# Changes to an antibody Fv against MLP328

The target is MLP-like protein 328 (MLP328) from Arabidopsis thaliana.

Target sequence: MATSGTYVTEVPLKGSAEKHYKRWRSENHLFPDAIGHHIQGVTIHDGEWDSHGAIKIWNYTCDGKPEVFKERREIDDENMAVTFRGLEGHVMEQLKVYDVIFQFIQKSPDDIICKITMIWEKQNDDMPEPSNYMKFVKSLAADMDDHVLKA

Starting Fv, with the heavy chain (HC) and light chain (LC) each numbered sequentially: VH: EVQLVQSGAEVKKPGSSVKVSCKASGGTFSDYAIGWVRQAPGQGLEWMGGIIPIFGTTDYAQKFQGRVTITADESTTTAYMELSGLTSDDTAVYYCARDSRWLSYGMDVWGQGTTVTVSS VL: EIVLTQSPDFQSVTPKEKVTITCRASQSIGSNLHWYQQKPDQPPKLLIKYASQSISGVPSRFSGSGSGTDFTLTINGLEAEDAGTYYCHQSYSLPYTFGPGTKVDIK

Structure prediction before any mutation:
């Protein structure tokens, strides 16, 4: 029997929720320069870099292994949230559902949180839960923090 | 050490198709993408499309949509590019190249090229 | 589709001098820009990836710089074997595109 679940975590960040949101929403081409040990490339496959429904391809290293991921994004400007819906990639061999929501919430003038929600369903019961991917995306948000402040 | 070896030169008539092979040796397909780039005589480089062999995922330049088909066979470690509806404008050297980190990392290993001549 | 332009089209350069080649993108592409060398009757060879990252086995006289729309390849101390055509290549957005090339000859 296939198993599914939802992981939620919060990452404390500094500065402006709007600037952090813009980075994740519209400026993914800056990721290789900022956090190149995690993200080695991002390419737009369809649409524009800042458009709802755009499709992007990510080249990244997770647990020392290079991987590829193709996602369609959904943009929710009212809540400063962007959803990456999994289409193809190494993770999709393990999961038939993999959706990751990054929401940026201003807590005070200089303090924000990034709320990360990962909705997942295994391809089959033999597959591991995606706890390593949650650890990975959490580290992306944390490591991007300094680079958004400097921009 | 990965090498890419391409099939030999071809002479084709207008309206026909050509299928160029690209065999990877010294490694496996599991770690990279294969892109296809052509170069008309005296001209620059033109990206046609690519494939991630272990997933079969393909992407094509809009100019070649509907005319190009890129495939891969993991069991023989061979990628293929087929171009249909040939015209004299398709006369070029066709290269396959490896992108070691899937399509957006730069192409670090190139095949020797395959000359395709389209003449009546 | 992103258009890349290169300057100059052609350079004839005395050995040991500095060569500078520029590439300009029609829109910002971050650092998603790569440089290749192509010698006559040979396939291209990757020299620089991601604007400025070195490639193992490429001589240190080759370096790259820039981000956004303006990029530079520098050959610091040209050698005879460096004659050929140099291309920039963007991997920011499909379709990937190349610049038109810059031919470098030795005087």
């Amino acid at each position: 029997m296939a198993t599914s679940g939802t992981y939620v975590t919060e990452v404390p960040l500094k500065g402006s929720a709007e600037k952090h949101y813009k980075r994740w929403r519209s400026e993914n081409h800056l990721f290789p320069d900022a956090i190149g040990h995690h993200i080695q490339g991002v390419t737009i496959h369809d649409g524009e870099w800042d458009s709802h429904g755009a499709i992007k391809i990510w080249n990244y290293t997770c647990d020392g292994k290079p991987e590829v991921f193709k996602e369609r994004r959904e943009i929710d400007d009212e809540n400063m949230a962007v959803t990456f819906r999994g289409l193809e990639g190494h993770v999709m061999e393990q999961l038939k559902v993999y959706d990751v929501i990054f929401q940026f919430i201003q807590k005070s003038p200089d303090d924000i949180i990034c709320k990360i929600t990962m909705i997942w369903e295994k391809q089959n019961d033999d597959m591991p839960e995606p706890s390593n991917y949650m650890k990975f995306v959490k580290s992306l948000a944390a490591d991007m923090d300094d680079h958004v402040l400097k921009a | 050490e990965v090498q890419l070896v391409q099939s030999g030169a071809e002479v084709k008539k207008p309206g026909s198709s050509v299928k160029v092979s690209c065999k990877a040796s010294g490694g496996t397909f599991s770690d990279y993408a294969i892109g296809w780039v052509r170069q008309a005589p005296g001209q620059g480089l033109e990206w046609m499309g690519g494939i991630i062999p272990i997933f079969g995922t393909t992407d094509y330049a809009q100019k070649f949509q509907g005319r190009v088909t890129i495939t891969a066979d993991e069991s023989t470690t061979t990628a293929y590019m087929e171009l249909s509806g040939l015209t004299s404008d398709d006369t070029a050297v066709y290269y396959c190249a490896r992108d070691s980190r899937w399509l957006s990392y730069g192409m670090d290993v190139w095949g020797q090229g395959t000359t395709v001549t389209v003449s009546s | 589709e992103i258009v890349l332009t290169q300057s100059p089209d052609f350079q004839s350069v005395t050995p040991k001098e500095k060569v500078t080649i520029t590439c300009r993108a029609s829109q910002s592409i971050g650092s998603n820009l790569h440089w290749y060398q192509q010698k006559p009757d040979q396939p291209p060879k990757l020299l620089i990836k991601y604007a400025s990252q070195s490639i193992s086995g490429v001589p240190s006289r080759f370096s790259g710089s820039g981000s956004g729309t303006d990029f530079t390849l520098t050959i610091n101390g040209l050698e005879a074997e460096d004659a050929g055509t140099y291309y920039c290549h963007q991997s920011y957005s499909l379709p990937y595109t190349f610049g038109p090339g810059t031919k470098v000859d030795i005087k």

Every structure and outcome below is computed, so all that is said about binding is prediction, not measurement.

## Round 1: HC Y105H

HC Y105H ranks as low as the starting design. It replaces a CDR-H3 tyrosine with a smaller, more polar ring. Neither version is placed reliably on the target, so there are no contacts to compare, and the start remains the baseline.

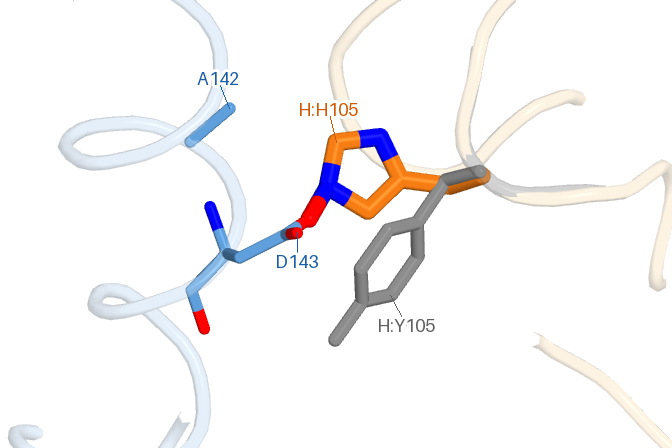
HC Y105H near target Ala142 and Asp143, with the old binder overlaid on the new pose (old side chain gray, new orange, target blue). Throughout, dashed lines are the polar contacts of just the one model drawn; the text follows the consensus of the predictions, so the two can differ.

## Round 2: HC G50W + HC W102G

HC G50W + HC W102G leaves the ranking just as poor. CDR-H2 gains a bulky indole while CDR-H3 loses one, and the binding mode stays unresolved. Both changes are dropped.

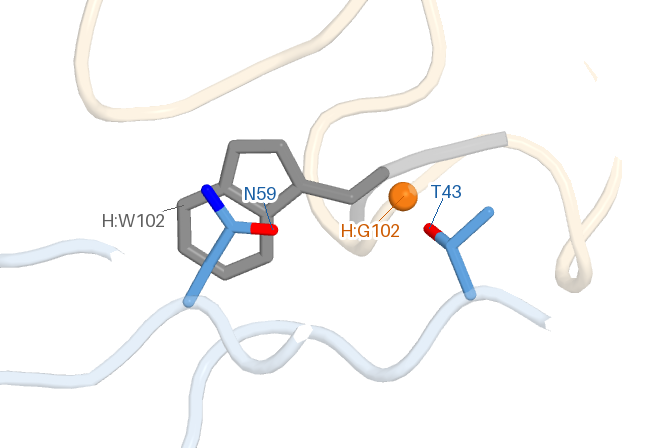
HC W102G near target Thr43 and Asn59, with the old binder overlaid on the new pose.

## Round 3: HC R101Y

By the score, HC R101Y is as poor as the baseline. Exchanging a positive charge in CDR-H3 for an aromatic ring does not by itself settle the Fv on the target, and the arginine stays.

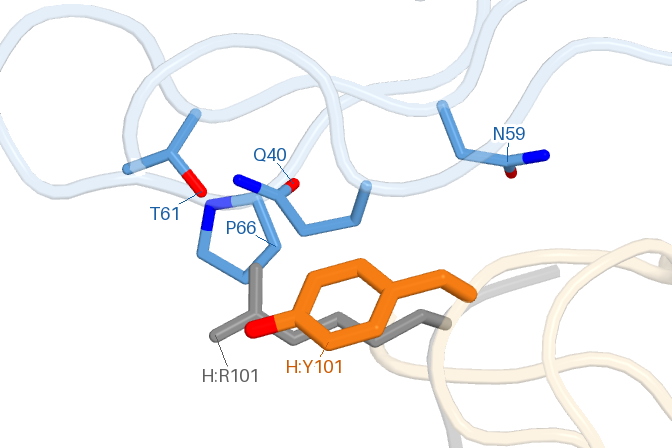
HC R101Y with target Gln40, Asn59, Thr61 and Pro66.

## Round 4: HC R101W + LC N32Y

With HC R101W + LC N32Y, the design ranks equally low. The added aromatic surface in CDR-H3 and CDR-L1 yields no dependable placement, so the baseline is unchanged.

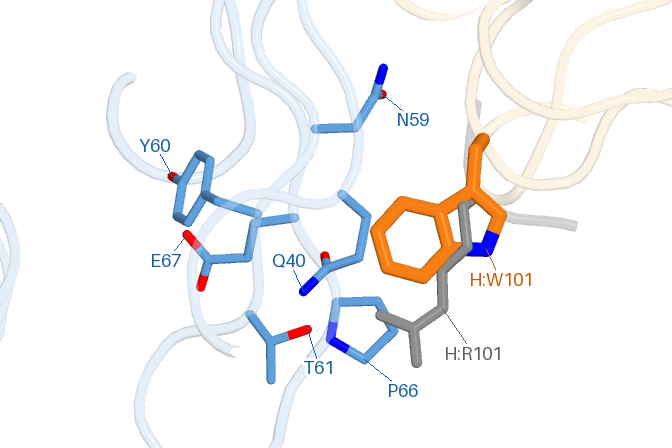
HC R101W with target residues including Gln40, Asn59, Tyr60 and Pro66.

## Round 5: HC D99Y + LC Y92S + LC S93R

HC D99Y + LC Y92S + LC S93R ranks higher and becomes the baseline. CDR-H3 trades an acid for a ring, while CDR-L3 loses a ring and gains a positive charge. The pose is still uncertain, so contacts cannot explain the gain, and no single change can be credited.

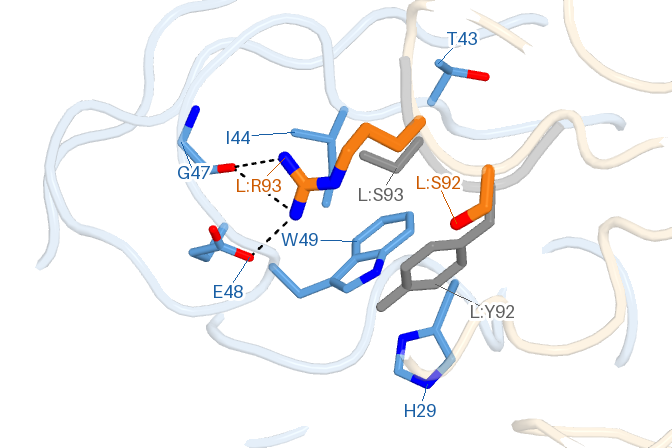
LC Y92S + LC S93R with target residues including Thr43, Ile44, Gly47 and Glu48.

## Round 6: HC L103W + LC S31R + LC I55F

HC L103W + LC S31R + LC I55F ranks about level with the baseline and is not kept. Contacts can now be read, however. HC Trp103 lies against target Ile57, and LC Arg31 forms a salt bridge with target Asp33, while LC Phe55 in CDR-L2 finds no consistent partner. The two pairings are chemically sensible, yet the set brings no net benefit.

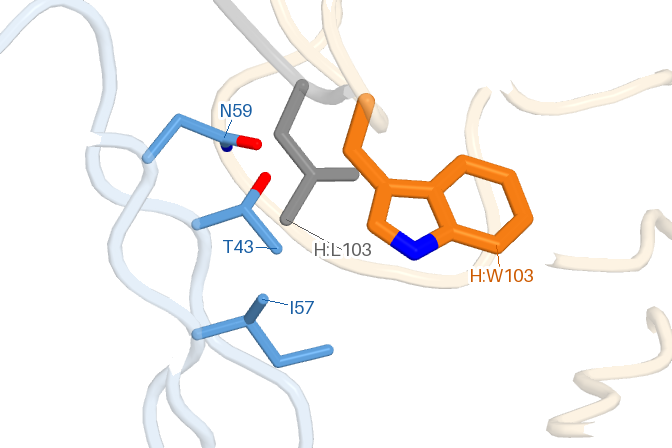
HC L103W with target Thr43, Ile57 and Asn59.

## Round 7: HC G50W + HC R101Y + HC L103W

HC G50W + HC R101Y + HC L103W is far superior by the score, and all three changes carry forward. An uncertain pose gives way to a defined one. HC Tyr101 rests on target Pro66. HC Trp103 covers target Asn59 and Val68, and its backbone hydrogen-bonds to that asparagine. HC Trp50 only grazes target Ile57.

Broad rings plausibly suit the exposed face of these target strands. Each change has appeared before without a gain, so the benefit may depend on their combination or on the changes from round 5.

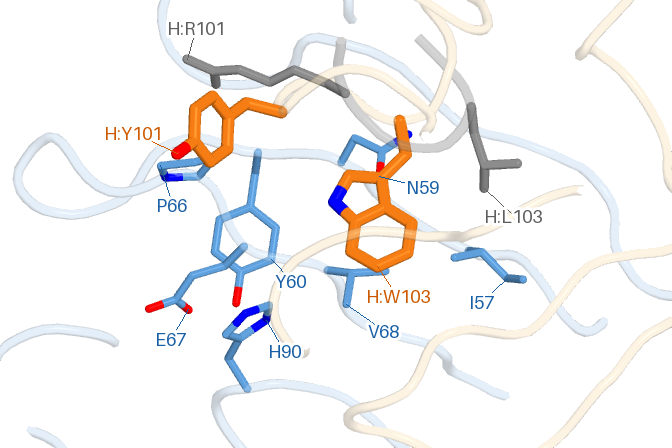
HC L103W + HC R101Y with target residues including Ile57, Asn59, Pro66 and Val68.

## Round 8: HC T57R

HC T57R ranks far lower and is discarded. In the baseline, HC Thr57 of CDR-H2 hydrogen-bonds to target Glu88. With arginine, the Fv no longer has a reliable placement. A positive charge might look attractive beside a glutamate, but the site may have room only for a short hydroxyl side chain.

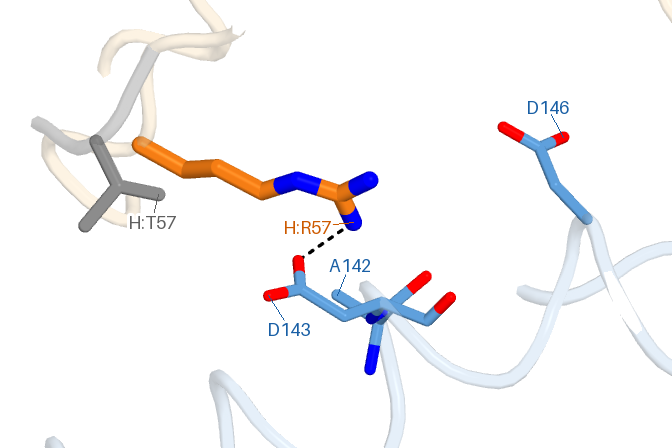
HC T57R near target Ala142, Asp143 and Asp146, with the old binder overlaid on the new pose.

## Round 9: HC D31S + LC I55F

By the score, HC D31S + LC I55F is far inferior, and the baseline stands. Beforehand, HC Asp31 in CDR-H1 only brushes target His90, and LC Ile55 has no lasting contact. Afterwards, the whole pose is uncertain. Such sparse contacts do not explain so large a drop.

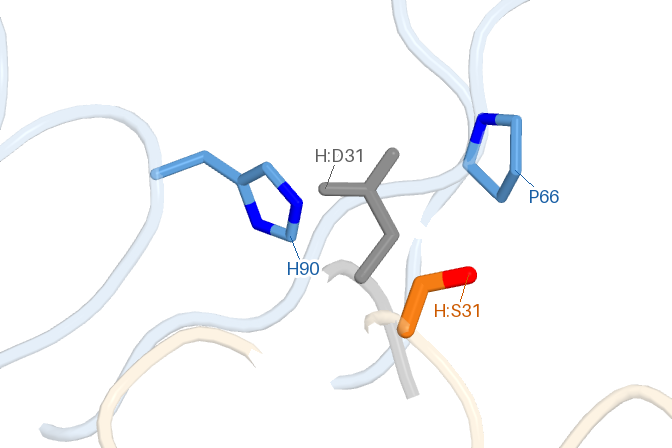
HC D31S with target Pro66 and His90.

## Round 10: HC D31S + LC N32Y

HC D31S + LC N32Y ranks far below the baseline and is dropped. HC Asp31 and LC Asn32 make only glancing contact with target His90 and Val42, respectively, yet replacing them leaves no trustworthy pose. This round and the previous one share HC D31S, which casts suspicion on it in this background.

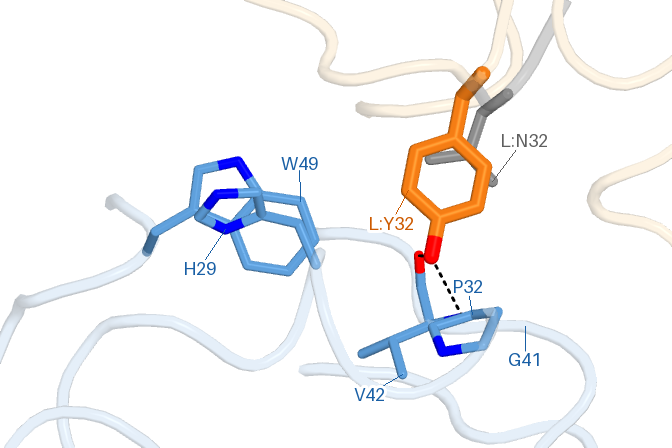
LC N32Y with target His29, Pro32, Gly41, Val42 and Trp49.

## Round 11: LC N32Y

On its own, LC N32Y is probably inferior by the score and is not adopted. Where the asparagine hardly reaches target Val42, the tyrosine hydrogen-bonds to that residue's backbone and leans on target His29 and Trp49.

Elsewhere, HC Phe55 leaves target Val68, HC Asp59 loses its hydrogen bond to target His45, and HC Tyr105 comes off target Gln40. The local gain may thus cost some heavy-chain fit. The milder outcome also suggests that HC D31S contributes to the drop in round 10.

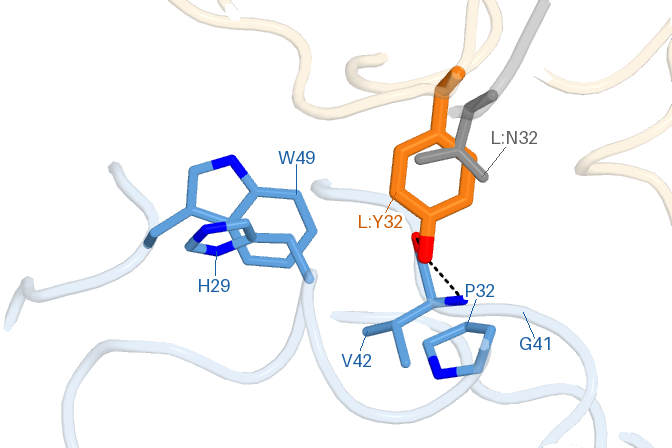
LC N32Y beside target His29, Pro32, Gly41, Val42 and Trp49.

## Round 12: HC S30R + LC S31R + LC N32Y

HC S30R + LC S31R + LC N32Y ranks higher, giving a new baseline. HC Ser30 has no regular partner, whereas Arg30 forms a salt bridge with target Glu93. LC Arg31 turns the serine's faint contact with target Asp33 into another salt bridge. LC Tyr32 again meets target His29 and the Val42 backbone. Packing is lost between HC Tyr105 and target Gln40, and between LC Tyr50 and target Pro32.

Since the tyrosine alone does not help, the arginines probably make the difference, perhaps by anchoring each chain to a helical acid on the target. Their individual shares are unknown.

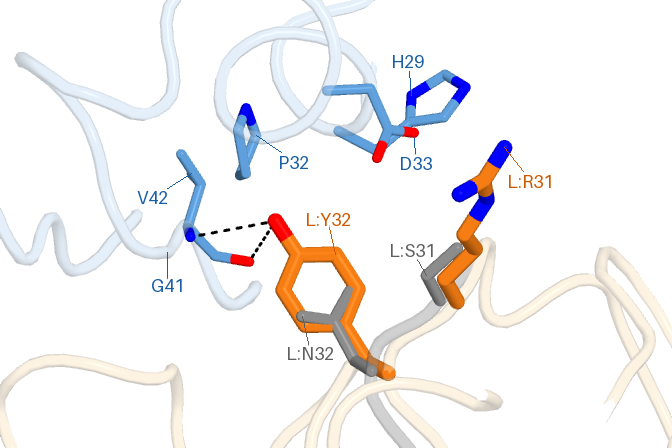
LC N32Y + LC S31R with target His29, Pro32, Asp33, Gly41 and Val42.

## Round 13: HC D31S

HC D31S leaves the ranking essentially unchanged and is not kept. HC Asp31 now hydrogen-bonds to target His90, and serine does the same. In CDR-H2, HC Ile52 picks up target Val68, HC Ile54 shifts from target Glu93 to Gly89, and the HC Gly56 backbone bonds to target Glu88. The better-anchored interface may now tolerate a change that seems costly in earlier rounds.

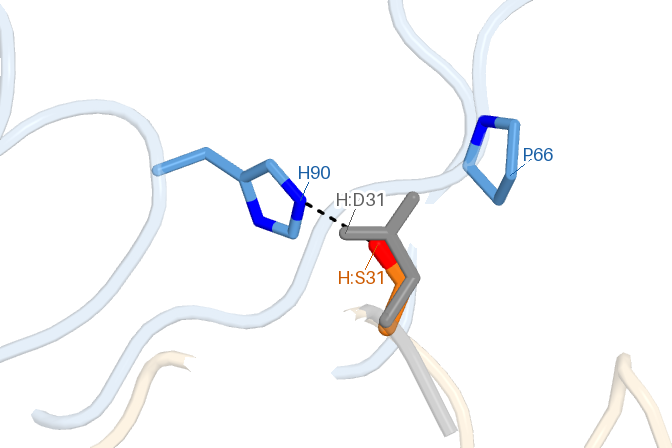
HC D31S beside target Pro66 and His90.

## Round 14: HC W102G + LC G30S

HC W102G + LC G30S is superior by the score and becomes the baseline. The packing of HC Trp102 on target Pro66 is given up, and Gly102 merely skims target Gln40, Gly41 and Asn59. LC Ser30 sits against target His29, where the glycine has no stable contact.

Nearby, HC Tyr101 gains packing on target Gln40, LC Tyr32 bonds to the backbone of target His29, and LC Tyr96 meets target Thr43. Removing the indole may let the loops seat more closely, although this round does not separate the two changes.

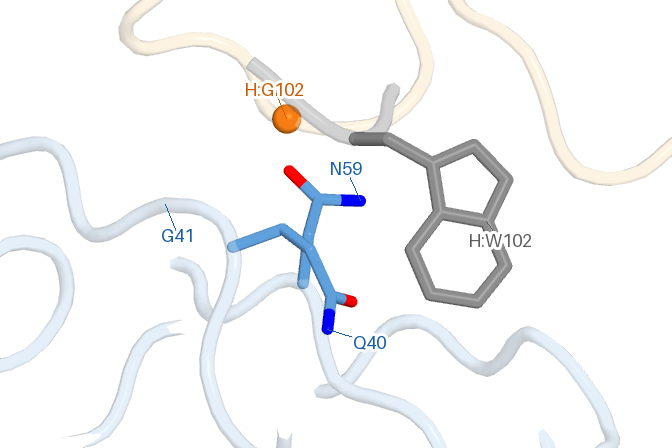
HC W102G near target Gln40, Gly41 and Asn59, with the old binder overlaid on the new pose.

## Round 15: LC I55F

LC I55F ranks roughly even with the baseline, so the isoleucine stays. Neither side chain holds a contact with the target. Elsewhere, HC Ile52 gains packing on target Ile57 while LC Tyr96 loses it on target Thr43. The larger ring appears to have nothing to engage.

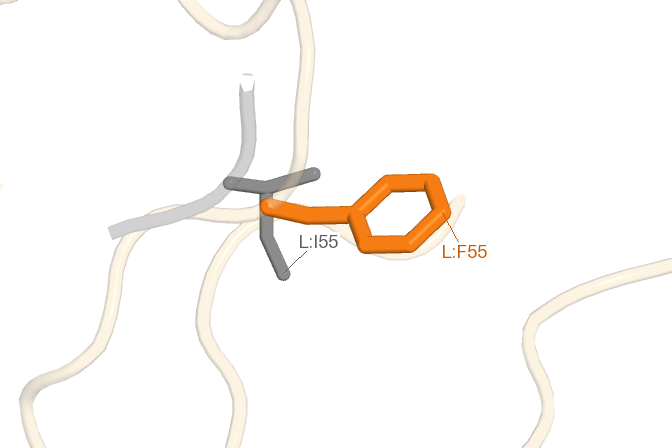
LC I55F, with no target residue close enough to draw.

## Round 16: HC D31S

By the score, HC D31S is about equal to the baseline, which is retained. Serine preserves the hydrogen bond to target His90 but not the aspartate's packing against it. HC Trp103 also loses target Ile57, and LC Tyr32 loses its bond to the backbone of target His29. The negative charge seems dispensable here, though removing it brings no advantage.

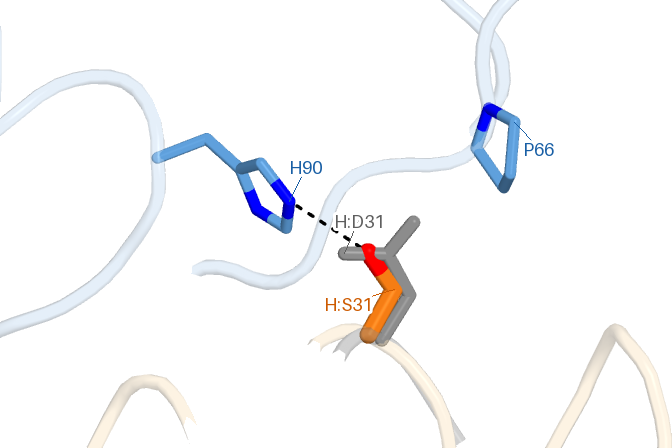
HC D31S shown with target Pro66 and His90.

## Round 17: HC D31S + HC T58A

HC D31S + HC T58A ranks higher, and both changes are kept. HC Ser31 again retains the hydrogen bond to target His90 without the packing. Neither threonine nor alanine at HC position 58, in CDR-H2, makes a persistent target contact.

Comparison with round 16 points to HC T58A, at least alongside HC Ser31. The contacts do not explain it, though an effect on loop shape is possible.

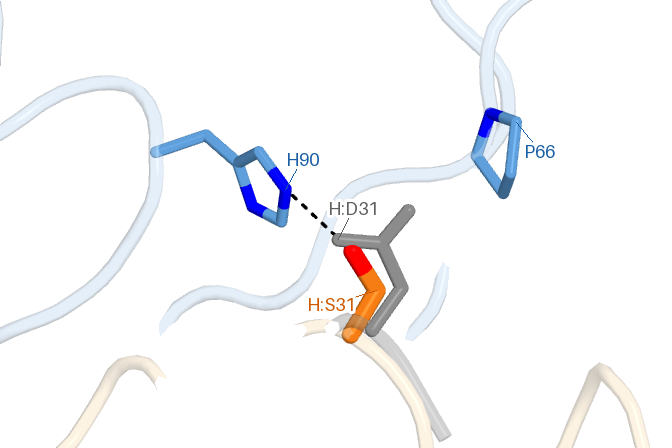
HC D31S next to target Pro66 and His90.

## Round 18: HC S104N

With HC S104N, the design ranks about the same, and the baseline holds. HC Ser104 in CDR-H3 hydrogen-bonds to the backbone of target Gln40. Asparagine instead bonds to the backbone of target Val42 and lies against Gly41 and Val42.

HC Tyr101 gains packing on target Tyr60 and hydrogen bonds to target Asn59 and the Glu67 backbone. However, HC Trp103 leaves target Thr43, and LC Tyr32 loses its own bond to the Val42 backbone. The gains and losses appear to cancel.

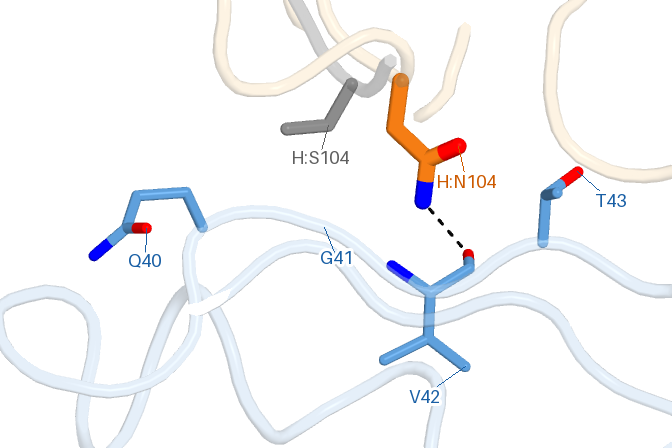
HC S104N with target Gln40, Gly41, Val42 and Thr43.

## The final design

The best design is the one from round 17, which ranks far higher than the start and has a confidently predicted interface. Its HC carries S30R + D31S + G50W + T58A + D99Y + R101Y + W102G + L103W, and its LC carries G30S + S31R + N32Y + Y92S + S93R.

Final sequence: VH: EVQLVQSGAEVKKPGSSVKVSCKASGGTFRSYAIGWVRQAPGQGLEWMGWIIPIFGTADYAQKFQGRVTITADESTTTAYMELSGLTSDDTAVYYCARYSYGWSYGMDVWGQGTTVTVSS VL: EIVLTQSPDFQSVTPKEKVTITCRASQSISRYLHWYQQKPDQPPKLLIKYASQSISGVPSRFSGSGSGTDFTLTINGLEAEDAGTYYCHQSSRLPYTFGPGTKVDIK

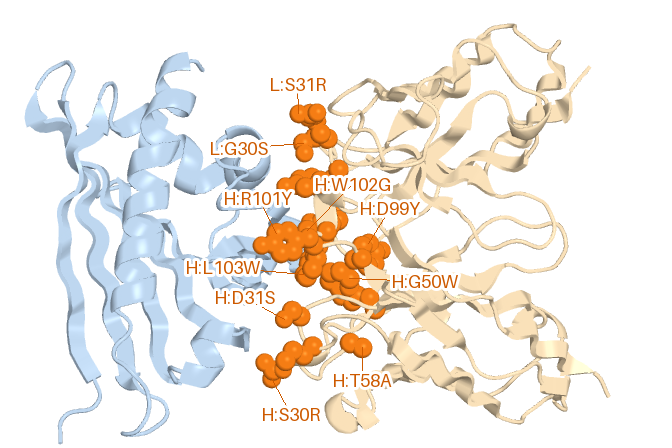
The whole final complex, with the target pale blue, the binder pale orange and side chains that differ from the start as orange spheres.

## What MLP328 wants from a binder

The predictions favor aromatic side chains over the target's strands. HC Trp103 covers target Thr43, Ile57, Asn59 and Val68, while HC Tyr101 lies on target Gln40 and Pro66 and hydrogen-bonds to Thr61. The original HC Phe55 spans target Ile57, Val68 to Lys70, Glu88 and Gly89. Bulk is not needed everywhere, since the best design has glycine at HC position 102.

Around this core, the models favor arginines that reach target acids: HC Arg30 to Glu93, LC Arg31 to Asp33 and LC Arg93 to Glu48.

They also favor hydrogen bonds along the target strand from Gln40 to His45. HC Ser104 and LC Tyr32 bond to its backbone, LC Ser92 and Leu94 pair backbone to backbone with target Ile44, and HC Asp59 bonds to target His45. Small polar side chains suit the target's helical histidines, with HC Ser31 at His90 and LC Ser30 at His29.

The predictions argue against arginine at HC position 57, despite the nearby acid, and show no benefit from phenylalanine at LC position 55. They also caution against introducing HC D31S or LC N32Y without the flanking salt bridges, as both appear to depend on the rest of the interface.